The target is a tail terminator protein from an unclassified Caudoviricetes phage, or possibly one domain of it. Its site comprises a helix, the following loop and neighbouring strands, faced by helices 1 and 3 of a 93-residue minibinder.

Target sequence: MNPIEARNAMLDRFVEAWKPTGFQYRVENMKALDGQPAIPTGDSPWAKVTIRHEDGATTSLTGAHGVRRYEAVGYIIVQLFAPSGDANTKLYELADMLVSAFTKLTPHDCITYSRQRFQEKPGATGMAQVNFFTDFSYESER

Starting binder: NRLKERFEEFLEELEEAIEDFLKEAEEAGFSKARDYYREMRELIFESKKLDYDQYEEYRFKAQKRYHRDYREFRREHHKDHKDHKDHKDHKDH

Structure prediction before any mutation:
């Protein structure tokens, strides 16, 4: 699996979980859909997804029998935004949904997720924020 | 409580995944299918002895084991399945 395939698989998992909500989302370093602002307007919940690869590590099977395997590692940040005033109830519901999405086992891409965690952020005027995090790893071949 | 529920959901999904793996692998004639299945069944049995503070580390390791076994199956199954599928259409291997 290469980094592009992995990114697409991780985004697909997020989108599959997010799509039933009907809320908007944005992906860091991707243009919004035509006619949509970079930051959604209005008072509906929305999310910004960031996928960051860290420096990878070569597996212990390097070079044996002409196959090099590389463990790619990184993390996903989903910044969740929703109208303030409900003690972050909506944001925790959305974060909980993402925990379920990224603990669900799927065999297709063999991406391993771990350390799902939350970070509360000070709210901006009218909008509250909670960040969801998960680590990921997958095997890449060179 | 939430941790327990999520861990139980993970175990149910893992059981379904390894049963589907076994079915697919045996139909493809993958000779290691029963060995890999037994390994995953042992992991599920061991999980019943865990305290909740061990569940996250266990979930991570169980995922990696399942993904390793499934990748090895996919490599051999893709080759064997391709040879079976391509046996009629591709004669140069």

All structures and binding outcomes here are computed rather than measured. Each trial mutates the template, meaning the best binder so far, and is compared with it.

## Trial 1

Predicted gain, loss or no change from R6Y/R59K?

Result: Gain. On helix 1, tyrosine 6 gives up arginine's salt bridge to target D96 but hydrogen-bonds to it and still leans on target V99. On helix 3, lysine 59 keeps a hydrogen bond to target Q116 but loses packing against target T103, which binder F10 now meets. Neither mutation can be credited alone, and both enter the template.

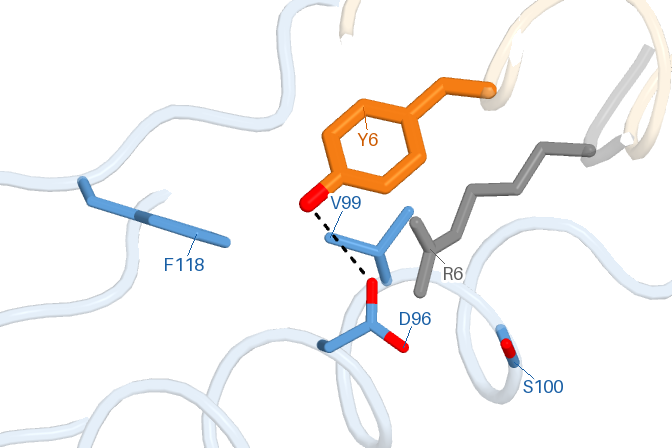
R6Y near target D96, V99 and S100, with the old side chain gray, the new one orange and target residues blue. These views use one predicted model apiece and draw its polar contacts as dashes; the discussion ignores those that don't recur across predictions.

## Trial 2

What is the expected effect of H67N on binding?

Result: Expected to diminish binding greatly. The histidine, on helix 3, lies against target C110, I111 and T112. With asparagine, the binder cannot be placed reliably, suggesting that the smaller amide is a poor substitute for the ring.

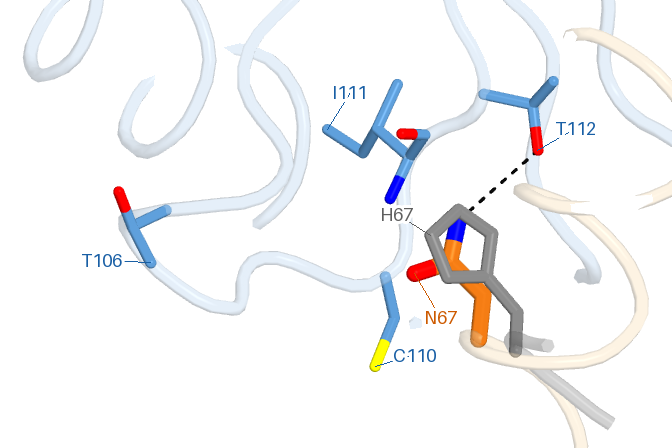
H67N beside target C110, I111 and T112.

## Trial 3

Suppose R2S/Y6E were present. Would the predicted binding be poorer?

Result: Yes, far poorer, with no dependable binding mode. Binder R2 only grazes target D96, while Y6 hydrogen-bonds to it and covers target V99. Removing a positive charge and adding a negative one near that aspartate may cause repulsion.

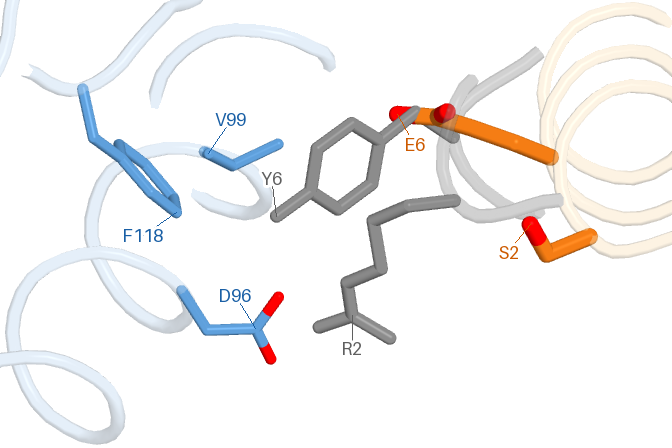
R2S/Y6E near target D96 and V99.

## Trial 4

What's the computed verdict on E13S?

Result: Favourable: binding improves. The glutamate, on helix 1, rests against target T103 and K104. Serine contacts target K104 and L105 and hydrogen-bonds to the L105 backbone, so a short polar side chain seems to suit this loop. E13S joins the template.

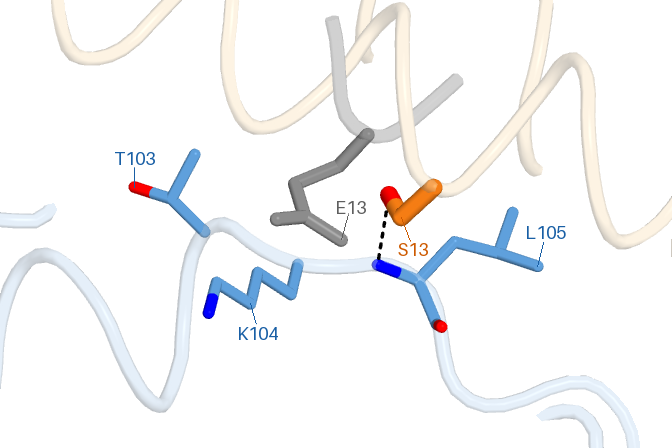
E13S beside target T103, K104 and L105.

## Trial 5

Where does R2K/F10K stand relative to the template in predicted binding?

Result: Far behind, and its position on the target is uncertain. In the template, R2 forms a salt bridge with target D96, and F10 sits against target T103 and L105. Lysine preserves the charge at 2, so replacing the hydrophobic ring at 10 is the likelier cause, though neither mutation is isolated.

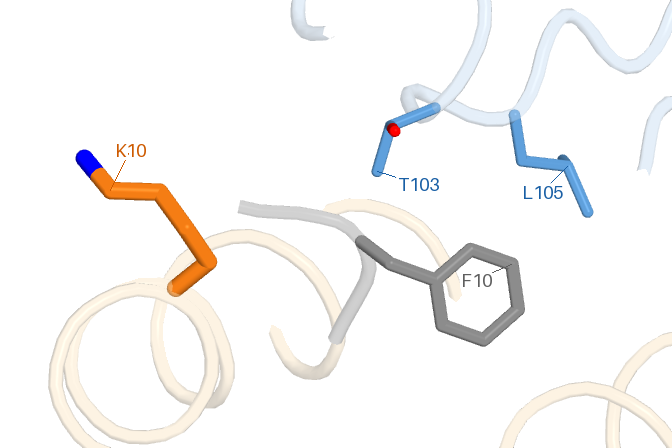
F10K, overlaid on the earlier design's pose, near target T103 and L105.

## Trial 6

Gain, loss or no change in modelled binding from R71Y?

Result: Loss. The arginine, on helix 3, touches target C110 and forms a salt bridge with target E139. Tyrosine keeps only the C110 contact, so the positive charge probably matters.

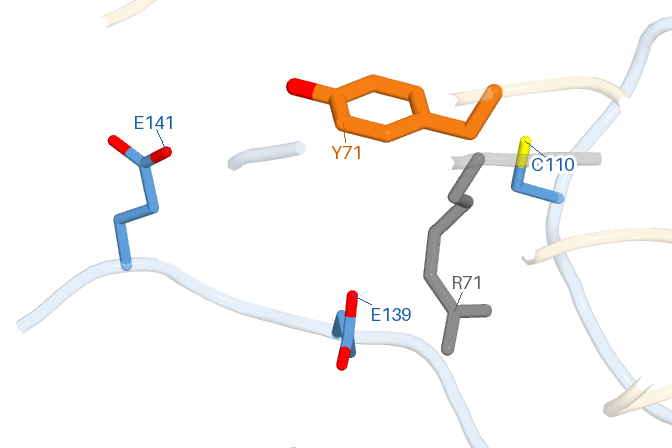
R71Y near target C110, E139 and E141.

## Trial 7

How is Y6D/K64R expected to affect binding?

Result: Expected to diminish it. Aspartate 6 loses tyrosine's hydrogen bond to target D96 and only brushes target V99 and T103. On helix 3, arginine 64 retains the salt bridge to target E71 but loses lysine's contact with target T112 and hydrogen bond to target S137. A new salt bridge from binder E9 to target K104 does not compensate.

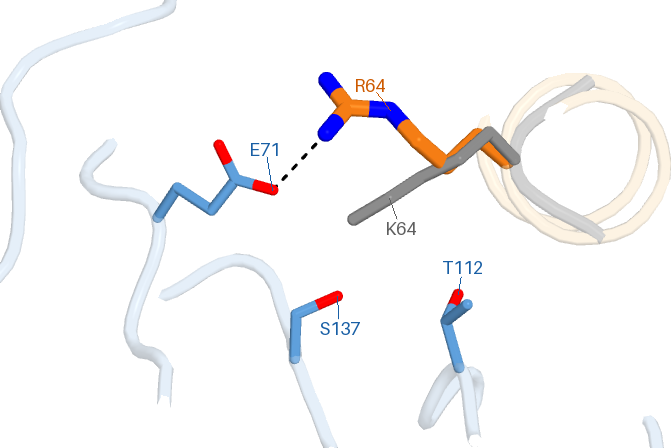
K64R near target E71, T112 and S137.

## Trial 8

With K79M, would this be a poorer binder in the prediction?

Result: No, about as good as before. Neither lysine nor methionine at this position on helix 3 makes lasting contact with the target, which probably explains the tolerance. The template keeps K79.

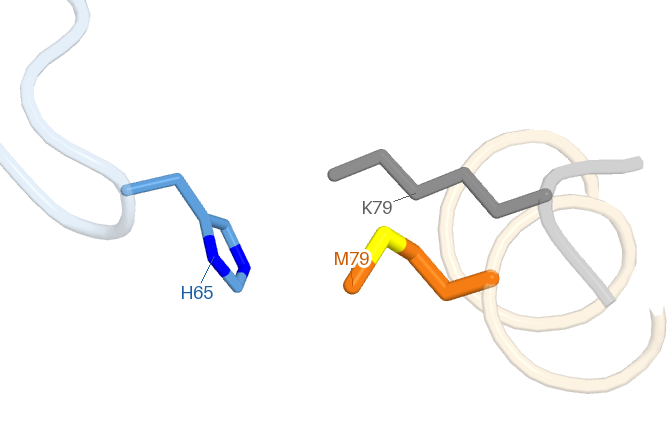
K79M shown with target H65.

## Trial 9

What's the predicted verdict on S13A/Y66A?

Result: Unfavourable, with much weaker binding and no trustworthy placement. The mutations remove serine's hydrogen bond to the target L105 backbone and, on helix 3, the tyrosine ring lying against target L105 and P107. Either loss could loosen the hold on this loop.

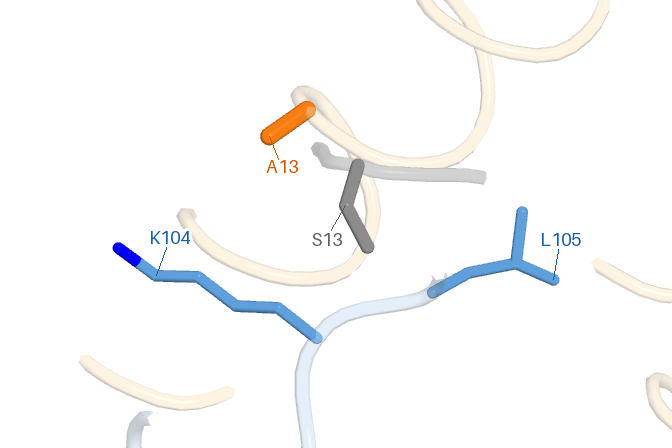
S13A, overlaid on the earlier design's pose, near target K104 and L105.

## Trial 10

Where does E56Y stand against the template in computed binding?

Result: Far behind. The glutamate, on helix 3, hydrogen-bonds to the backbone of target R115. Tyrosine still touches R115 but bonds to the target Q116 backbone instead. Elsewhere, binder F10 leaves target T103 and binder K64 loses its bond to target S137, while other contacts form. These exchanges do not readily explain so large a drop.

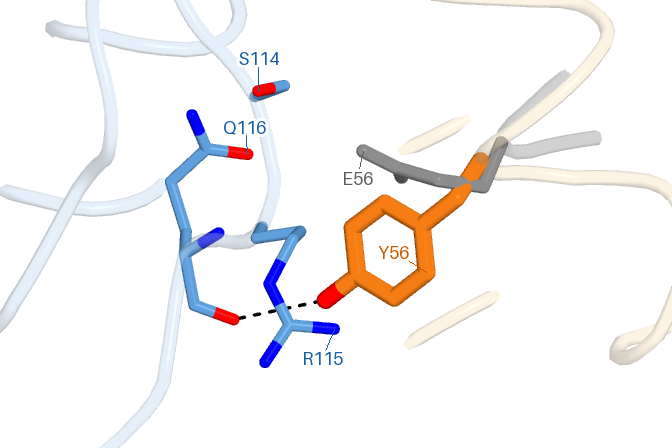
E56Y beside target S114, R115 and Q116.

## Trial 11

Predicted gain, loss or no change from A17K/K59T?

Result: A large loss, with no reliable docking. Both original residues make only glancing contact: A17, on helix 1, with target L105 and P107, and K59 with target T103 and Q116. A long, charged lysine may fit poorly against the nonpolar loop residues, but K59T could also contribute.

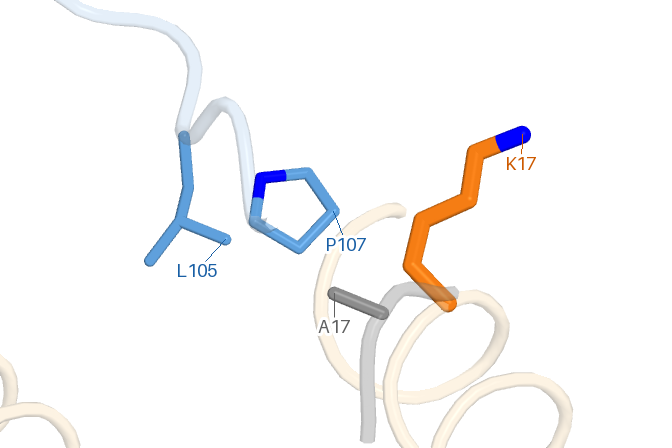
A17K, overlaid on the earlier design's pose, near target L105 and P107.

## Trial 12

What effect is S13T expected to have on binding?

Result: Essentially none. Like serine, threonine contacts target K104 and L105 and hydrogen-bonds to the L105 backbone. The shared hydroxyl appears to be what counts, with room for an extra methyl. The template keeps serine.

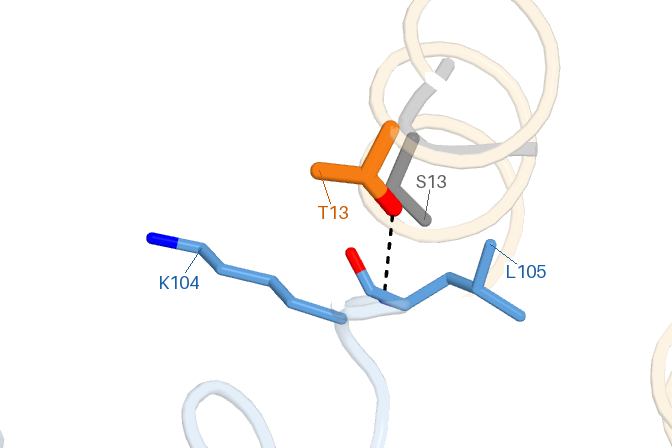
S13T beside target K104 and L105.

## Trial 13

Suppose K64P were present. Would modelled binding be poorer?

Result: Yes, far poorer, and the complex becomes uncertain. Proline cannot reproduce lysine's salt bridge to target E71 or its hydrogen bond to target S137, and it may also distort helix 3.

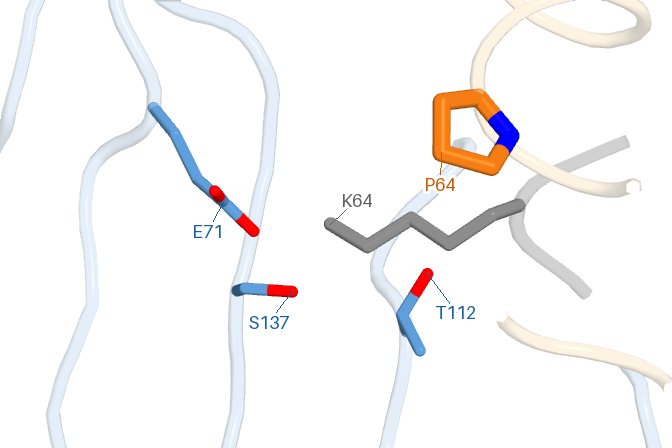
K64P, overlaid on the earlier design's pose, near target E71, T112 and S137.

## Trial 14

What's the computed verdict on D20V/E39D?

Result: Favourable: binding improves. On helix 1, aspartate 20 has no stable target contact, whereas valine settles against target P107. Binder A17 also meets target L105, and binder E24 hydrogen-bonds to target H108. Position 39, on helix 2, stays off the interface, so the hydrophobic valine is the likelier contributor, though it is not tested alone. Both mutations enter the template.

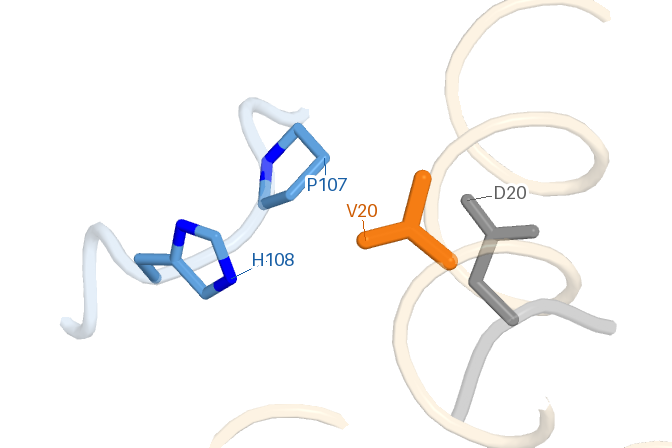
D20V near target P107 and H108.

## Trial 15

Where does R71Y stand in predicted binding relative to this updated template?

Result: Behind. Tyrosine keeps the contact with target C110 and adds a hydrogen bond to the target M1 backbone, but again forfeits the salt bridge to target E139. The new bond apparently cannot replace the charge pair.

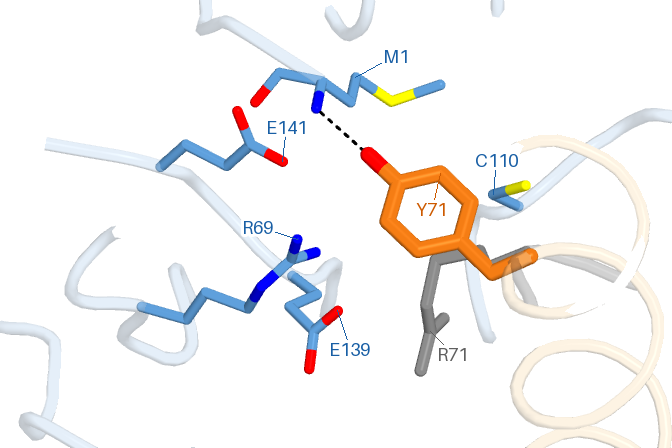
R71Y near target M1, C110 and E139.

## Trial 16

Gain, loss or no change in predicted binding from E9N/K64Y?

Result: A large loss. On helix 1, asparagine 9 loses glutamate's hydrogen bond to target S100 and hardly reaches it. Tyrosine 64 makes no lasting target contact, abandoning E71, T112 and S137. Binder F10, S13 and H67 also lose contacts, and the blame cannot be divided between the mutations.

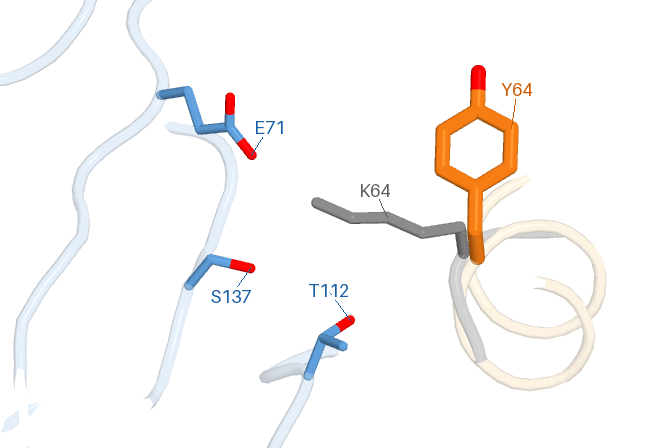
K64Y near target E71, T112 and S137.

## Trial 17

What is the expected effect of V20R/E56V on binding?

Result: Expected to diminish binding sharply, leaving no credible placement. Arginine puts a long, charged side chain where valine meets target P107, and valine 56 cannot make glutamate's hydrogen bond to the target R115 backbone. Either could be responsible.

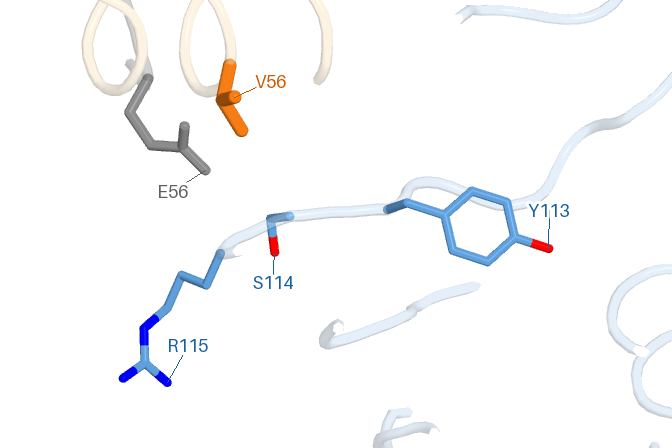
E56V, overlaid on the earlier design's pose, near target Y113, S114 and R115.

## What the predictions favour

The best design comes from trial 14 and carries R6Y/E13S/D20V/E39D/R59K. It is predicted to bind far better than the start, with a confidently modelled interface.

Final binder: NRLKEYFEEFLESLEEAIEVFLKEAEEAGFSKARDYYRDMRELIFESKKLDYDQYEEYKFKAQKRYHRDYREFRREHHKDHKDHKDHKDHKDH

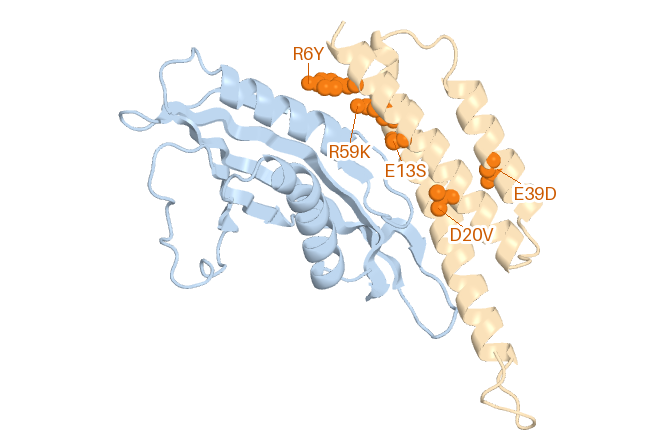
The final complex, with the target pale blue, the binder pale orange and side chains that differ from the start as orange spheres.

Along the target's helix, the predictions favour binder R2 and Y6 at D96, a hydrogen bond from binder E9 to S100, and binder F10 against T103. At the target's loop, they favour a small hydroxyl side chain at binder position 13 for the L105 backbone, with nonpolar surfaces from binder A17, V20 and Y66 around L105 and P107. Apart from position 13, these preferences rest on paired mutations and are less certain.

On binder helix 3, single mutations support keeping H67 against target C110 to T112, R71 paired with target E139, and E56 at the target R115 backbone. Binder K64, which reaches target E71, T112 and S137, is also favoured, as every variant replacing it fares worse.

The predictions argue against proline at binder position 64 and tyrosine at 56 or 71. More tentatively, they discourage acidic residues at 6, which faces target D96, and long positive side chains at 10, 17 and 20, which face the nonpolar patch around target L105 and P107.